A surface that combines several arginines with exposed hydrophobic side chains poses a mixed problem: a binder has to cover the nonpolar parts without stranding charged groups away from water or a partner. The target here, an AAA family ATPase from Lachnospiraceae, presented such a surface to an 84-residue helical minibinder. All structures and changes in binding were predicted computationally, and none was measured at the bench.

Target sequence: MKRLILLCGANGIGKSTASAELMKRLPHSSYIDSDYCRMTNPPIFNEELIRLNYKNILAMMENSFACGEIQNVIFPFGFHGHRKQLFDALLEELRQKGISFELVPVLLYCGEEENVRRARADGRDEERIRRGIRNSRAVYENVDFPRIDVTDMTAEETAEEILKIIGTGNEEETGNAVMGSMGENRGYKGLLPE

Starting binder sequence: GQIEELLGLLEELKDLVEDLAAEDEEAAEEALLSEEDVDFLIRGVKEMGENGETEEEYIVIKQSILQLQRKVRKALREVRRRNA

Structure prediction before any mutation:
């Protein structure tokens, strides 16, 4: 069974760097960068760009899952604001098209103070940084995904922990455990209304 | 300069988006603009500044940011009215 590996977490937590390191360690993997799917000059944002982004991501996922050389699609994507609805719509459309895969969600998590340290690259106003981080972290309070505490981890160590969750290749134990737990109990419920 | 002004407007937009998300998650979803989207714009404006912006680019981006600010302020007023 092919996999969609969703890496989510608060802003500044390191989703993209962990994805890059995971790709190096996961044979037959592909990486989809949602920002690349909406990059323009000049940089703008509106509903048309949201539709563009959605269509491009959908097309890349469809093509990747149809490709015999690809077994794992790595997708770093945060759920703030409308983005959860966008992801839910994406999964539903893939399902309606009959595209089969195992969803493997992973939540990257760290302590608030470490999250602040990682975010200080823009760091002028400490209070703004802390407010944004508290809001970003609150999004995941009710998300029942496997978590990796990355507080004391490098991107390389984070990728190694993700490999433990998914296993290497198509190992039945890892894939079945994640699919059964998430698809039957939490994954589908979080993506579809009851 | 122009880039500093644009980045200032984007920081204000980020504050507004954070306020909306903190006050009403559903309204924040309906606004179709997240903190991650604003961060994407901030990175784009910084990159544009490094490459040299044109007057036309500056005008387009500024108008877009101001429109986004108005949209989020409208959403915030509606949320606060409902919670009154």
């Amino acid at each position: 069974m092919k996999r969609l590996i969703l890496l989510c977490g608060a802003n500044g937590i390191g989703k993209s760097t962990a994805s890059a390191e995971l790709m190096k360690r996961l044979p037959h993997s592909s990486y989809i960068d949602s920002d690349y799917c909406r990059m323009t000059n000049p940089p703008i944002f509106n509903e048309e760009l949201i539709r563009l982004n959605y269509k491009n991501i959908l097309a890349m996922m469809e093509n990747s899952f149809a490709c015999g050389e690809i077994q794992n699609v790595i997708f770093p994507f945060g759920f703030h604001g409308h983005r959860k609805q966008l992801f839910d719509a994406l999964l539903e459309e893939l399902r309606q098209k009959g595209i089969s895969f195992e969803l493997v969600p992973v939540l990257l998590y760290c302590g608030e103070e470490e999250n602040v340290r990682r975010a200080r690259a823009d760091g002028r106003d400490e209070e703004r940084i802390r407010r944004g981080i508290r809001n970003s972290r609150a999004v995941y309070e009710n998300v029942d995904f496997p978590r990796i505490d990355v507080t004391d981890m490098t991107a390389e160590e984070t990728a190694e922990e993700i490999l433990k969750i998914i296993g290497t290749g198509n190992e039945e134990e890892t894939g079945n455990a994640v699919m059964g737990s998430m698809g039957e109990n939490r994954g589908y419920k979080g993506l579809l209304p009851e | 300069g122009q880039i500093e002004e644009l980045l200032g407007l984007l920081e204000e937009l980020k504050d507004l988006v954070e306020d909306l998300a903190a006050e009403d998650e559903e309204a924040a979803e309906e606004a179709l603009l997240s903190e991650e989207d604003v961060d994407f714009l901030i990175r784009g404006v910084k990159e544009m500044g490094e490459n040299g912006e044109t007057e036309e680019e500056y005008i387009v981006i500024k108008q877009s940011i101001l429109q986004l600010q108005r949209k989020v302020r409208k959403a915030l007023r509606e949320v606060r009215r409902r919670n009154a």

In the starting model, binder helix 3 lay against target Asp35, Arg38, His80 and Arg83. Together with helix 4, it also covered the target's hydrophobic loop from Pro42 to Phe45, while acidic residues of helix 1 faced target Arg128 and Arg131. Each mutant was made from, and compared with, the best design so far, called the template.

## Mutant 1: L33G/E57L

L33G/E57L underperformed the starting template in silico. Glycine in the binder's loop gave up the contact of Leu33 with target Phe45. In helix 4, Leu57 still met target Pro42 but could not reproduce the glutamate's hydrogen bond to target Asn41. Either loss could have been responsible.

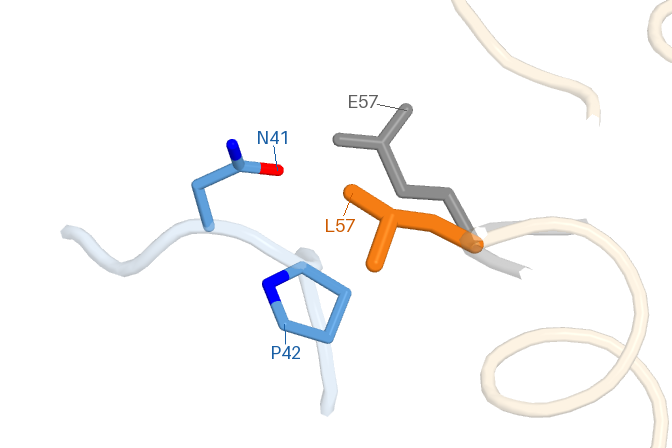
E57L beside target Asn41 and Pro42, with the old side chain in gray, the new one in orange and target residues in blue. The close-ups each come from a single predicted structure, whose polar contacts are dashed; a bond that most other predictions lack is treated as absent in the text.

## Mutant 2: A22G/F40G

A22G/F40G was predicted to be very harmful, and the binder could not be placed reliably. Binder Phe40 had rested against target Asp35 and Arg38, whereas Ala22 only grazed target Asn135. Removal of the ring was a plausible cause, although either glycine could also have destabilized its helix.

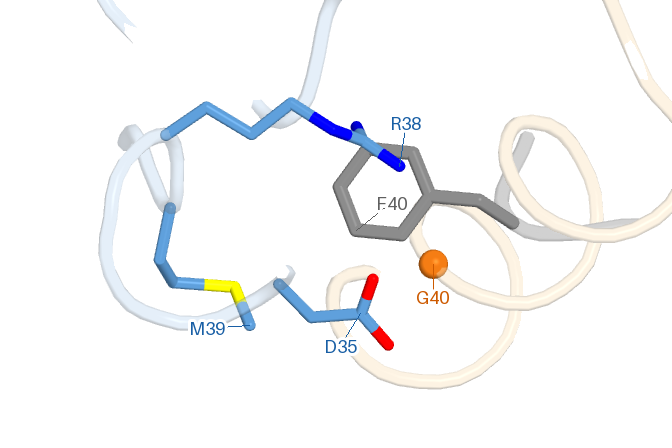
F40G with target Asp35, Arg38 and Met39.

## Mutant 3: S34N/F40V

S34N/F40V was expected to hurt severely and gave no dependable complex. Binder Ser34 had sat against target His80, where asparagine may not fit. At binder position 40, valine offered less surface than phenylalanine and was poorly suited to a helix. These effects could not be separated.

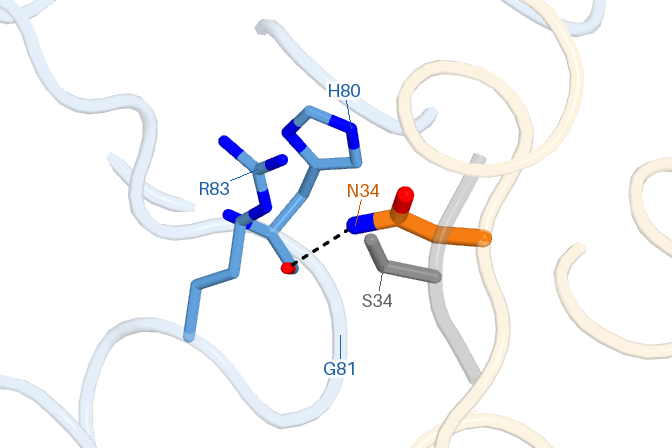
S34N near target His80, Gly81 and Arg83.

## Mutant 4: S34E/E36I

In silico, S34E/E36I greatly underperformed the template, and its binding mode was uncertain. Binder Glu36 had formed a salt bridge with target Arg83 and a hydrogen bond to target His80. Isoleucine could supply neither, and a glutamate in the preceding loop apparently offered no substitute.

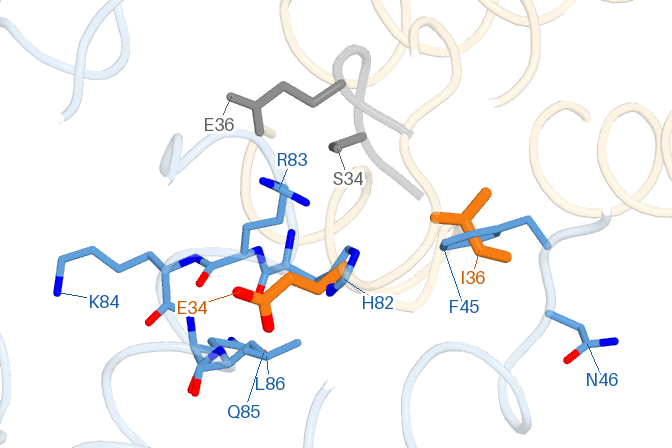
E36I and S34E laid onto the template's pose, with target Phe45, Asn46 and His82 through Leu86.

## Mutant 5: E11D/E35Q/L68M

E11D/E35Q/L68M was predicted to be helpful and became the template. Both glutamates had made only glancing contact. Binder Asp11 now formed salt bridges with target Arg124 and Arg128, and binder Gln35 settled against target His80 with a backbone hydrogen bond. Met68 covered target Phe45 as leucine had, so the polar swaps seemed the likelier contributors.

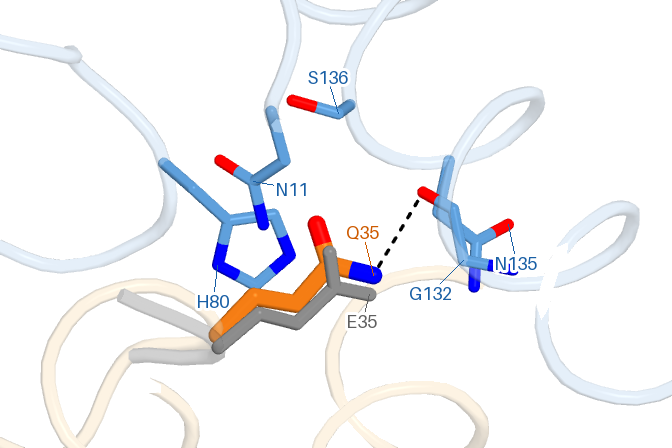
E35Q among target Asn11, His80, Gly132, Asn135 and Ser136.

## Mutant 6: E18D/L33I

E18D/L33I outperformed the template in silico and was carried forward. In helix 1, the shorter Asp18 stayed against target Asn135. Binder Ile33 preserved the hydrophobic contact with target Phe45 and added a backbone hydrogen bond to target His82, although binder Asp37 lost its own bond to that histidine. The branched side chain may have helped shape the loop.

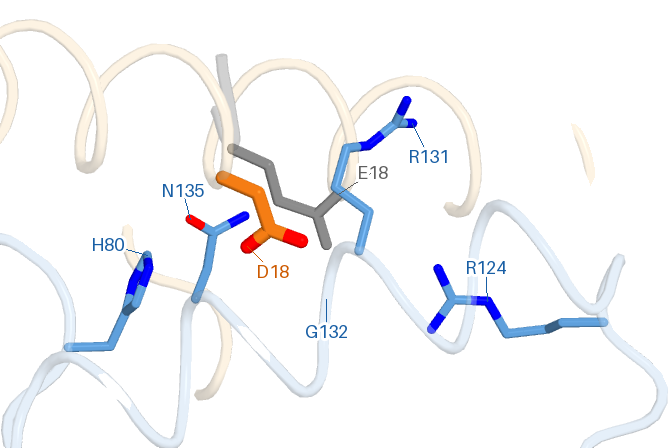
E18D with target His80, Arg124, Arg131, Gly132 and Asn135.

## Mutant 7: D11W/E29N

D11W/E29N was predicted to be harmless but no better, and was not kept. Binder Trp11 lay against target Asp122 and Arg124, replacing a salt bridge to the latter. In helix 2, Asn29 still touched target His82 and Gln85 but lost the hydrogen bond to Gln85. The added aromatic surface may have offset these polar losses.

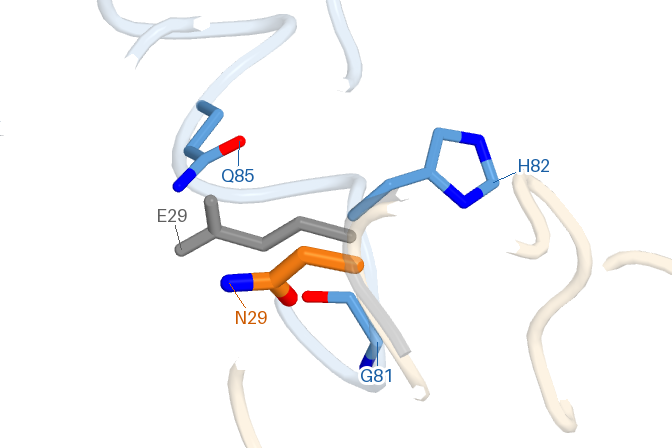
E29N beside target Gly81, His82 and Gln85.

## Mutant 8: V17E/L41M

V17E/L41M was expected to hurt greatly, leaving the binder's position unresolved. Binder Leu41 had nestled against the target's hydrophobic loop, which a more flexible methionine might fit less well. Binder Val17 had scarcely reached the target, so a charge there may instead have disturbed the binder's own fold.

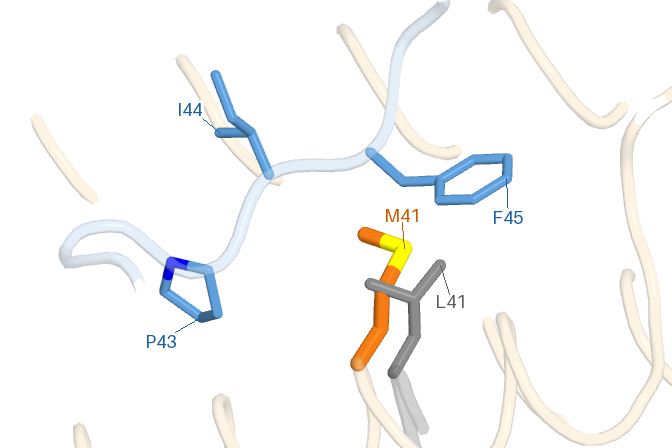
L41M with target Pro43, Ile44 and Phe45.

## Mutant 9: E29I/I61V

E29I/I61V was expected to help and became the template. Binder Ile29 lay against target His82 and Gln85 without the glutamate's hydrogen bond, again suggesting that this bond was dispensable. In helix 4, Val61 contacted target Pro42 as well as Pro43, and binder Asp37 regained its hydrogen bond to target His82. A better nonpolar fit at either swapped position could explain the gain.

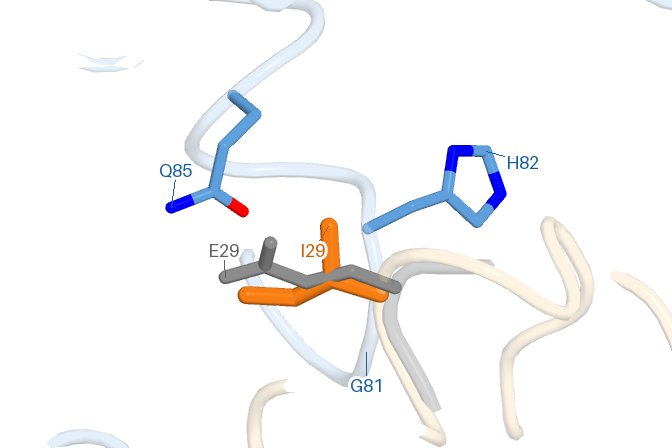
E29I beside target Gly81, His82 and Gln85.

## Mutant 10: D11E/Q35E

The double reversion D11E/Q35E was predicted to be harmful. In the template, binder Gln35 had hydrogen-bonded to target Asn11, Ser136 and the Gly132 backbone, and made a backbone bond with target His80. Glutamate, whose charged side chain cannot donate hydrogen bonds, lost this network. A salt bridge from binder Glu11 to target Arg124 apparently did not compensate.

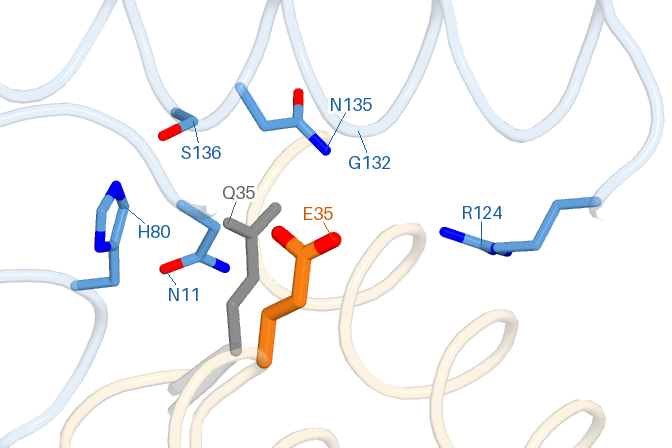
Q35E among target Asn11, His80, Arg124, Gly132, Asn135 and Ser136.

## Mutant 11: L32I/E57S

L32I/E57S underperformed in silico. In the binder's loop, Ile32 remained on target His82 but exchanged target Tyr188 for Glu47 and Ile50. The short binder Ser57 lost the hydrogen bond to target Asn41 and most of the contact with Pro42. As with E57L, this suggested a role for the glutamate without isolating it.

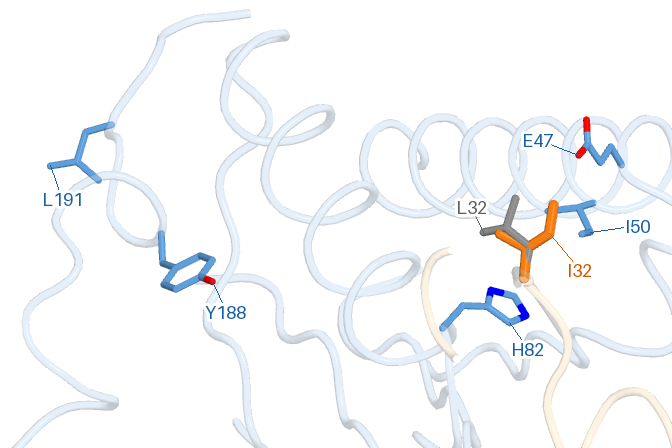
L32I with target Glu47, Ile50, His82, Tyr188 and Leu191.

## Mutant 12: L32G/G44Q

L32G/G44Q was predicted to be strongly harmful. Binder Gly32 made a backbone hydrogen bond to target His82 but had no side chain to cover it or Tyr188. Although Gln44 in helix 3 reached target Pro43, helix 1 lost contacts with target Arg131 and Asn135. A looser loop or the added bulk may have shifted the binder.

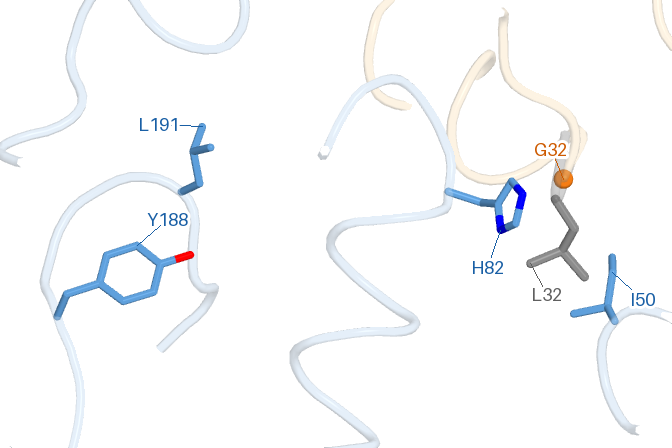
L32G with target Ile50, His82, Tyr188 and Leu191.

## Mutant 13: I29N/Q35E

I29N/Q35E underperformed by a wide margin in silico. Binder Asn29 only skimmed target His82 and Gln85, and binder Glu35 again lost the glutamine's hydrogen bonds and its contact with target His80. Because Asn29 had been tolerated in mutant 7, the large drop may have reflected weakening both sites together.

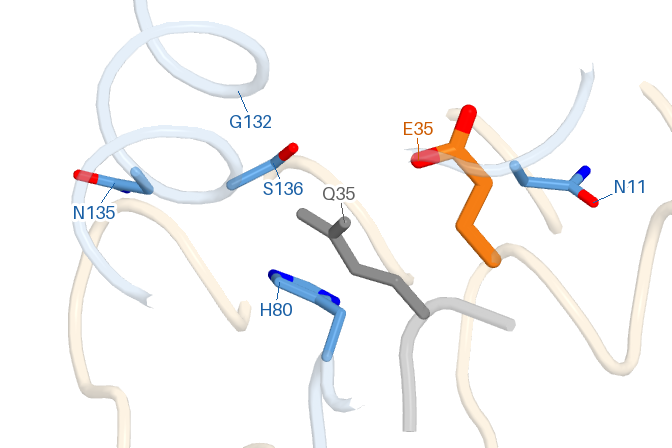
Q35E near target Asn11, His80, Gly132, Asn135 and Ser136.

## Mutant 14: D18E/Q35E/S64N

D18E/Q35E/S64N was expected neither to help nor to hurt, so the template stood. Binder Glu35 lost the hydrogen bonds but this time stayed against target His80, while Asn64 in helix 4 kept the serine's contacts. New salt bridges from binder Glu18 and Asp15 to target Arg124 may have balanced the loss.

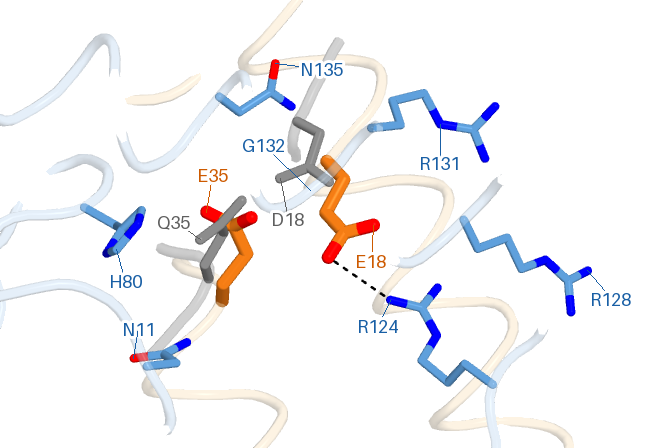
Q35E and D18E with target Asn11, His80, Arg124, Arg128, Arg131, Gly132 and Asn135.

## Mutant 15: S64N/M68L

S64N/M68L outperformed the template in silico and replaced it. Like serine, binder Asn64 touched target Ile44 and hydrogen-bonded to the Phe45 backbone. The restored Leu68 met target Phe45 just as methionine had. The contacts did not explain the improvement.

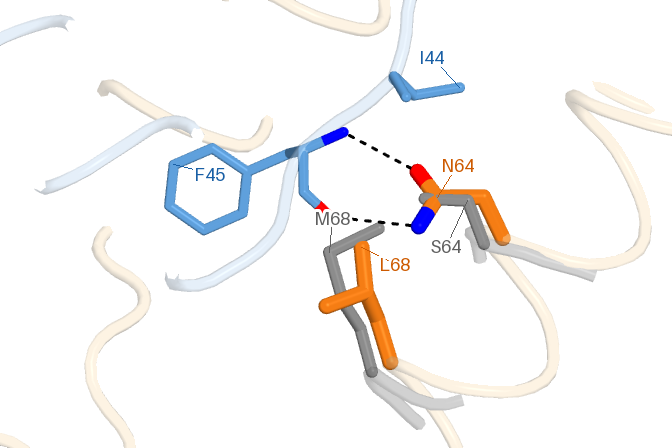
S64N and M68L beside target Ile44 and Phe45.

## Mutant 16: S34H/D39S

S34H/D39S was predicted to be very harmful, and no trustworthy arrangement emerged. Binder Ser34 had been tucked against target His80 and Arg83, perhaps leaving too little room for histidine. In helix 3, Asp39 had hydrogen-bonded to target Asn11, which serine might not reach.

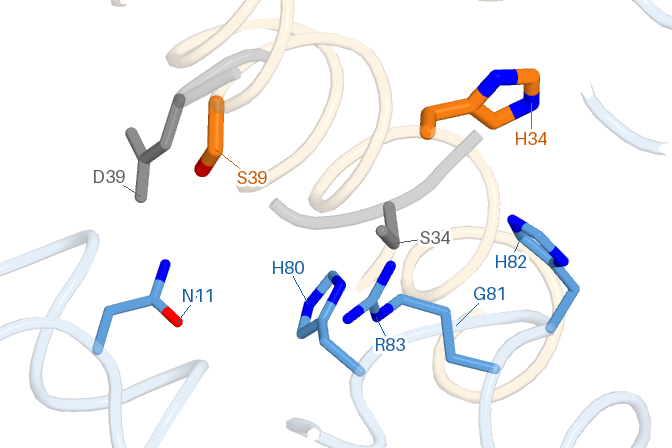
S34H and D39S laid onto the template's pose, with target Asn11 and His80 through Arg83.

## Mutant 17: D11E/E36K

D11E/E36K was expected to hurt substantially. Binder Lys36 stayed beside target His80 and Arg83, but a close approach of positive charges replaced the salt bridge, and the hydrogen bonds to the target backbone disappeared. This reversal was a likely cause, although binder Glu11 also lost the aspartate's salt bridge to target Arg124.

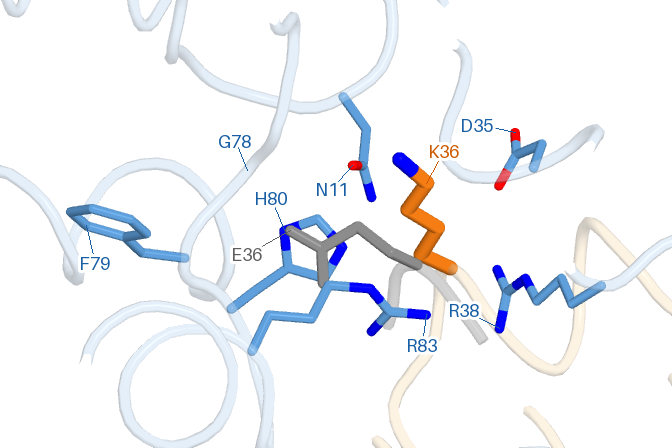
E36K with target Asn11, Asp35, Arg38, Gly78, Phe79, His80 and Arg83.

## Final design and target preferences

Mutant 15 was the best design and far outperformed the start in silico, with a confidently predicted interface. Relative to the start, it carried E11D/E18D/E29I/L33I/E35Q/I61V/S64N.

Final binder sequence: GQIEELLGLLDELKDLVDDLAAEDEEAAIEALISQEDVDFLIRGVKEMGENGETEEEYIVVKQNILQLQRKVRKALREVRRRNA

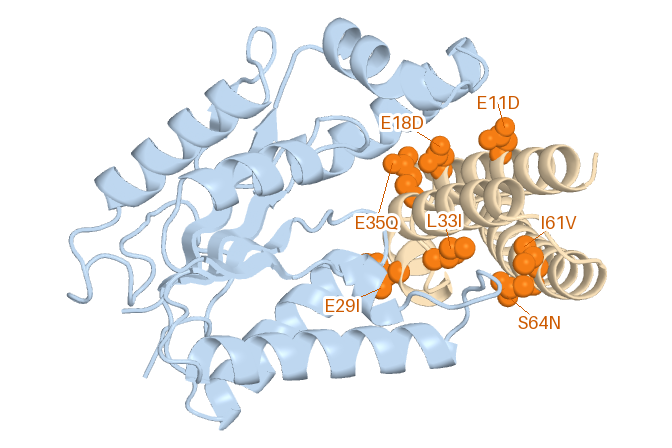
The final complex, with the target in pale blue, the binder in pale orange and side chains that differ from the start as orange spheres.

Because swaps always came in groups, preferences at single positions remained inferences. At the polar center, the predictions favored an acid at binder position 36 facing target Arg83, and a neutral amide at 35 bonding to target Asn11, Gly132 and Ser136. Binder Asp11, with the unvaried Asp15, Asp19 and Asp37, complemented the target's arginines, while binder Asp39 and Glu57 supplied hydrogen bonds to target asparagines.

For packing, the predictions favored an aromatic ring at binder position 40, aliphatic side chains at 33, 41, 61 and 68 around the target's hydrophobic loop, and binder Ile29 and Leu32 beside target His82. They disfavored mutants that enlarged binder Ser34, put glycine in place of a hydrophobic contact, replaced Glu57, or made position 36 nonpolar or positively charged.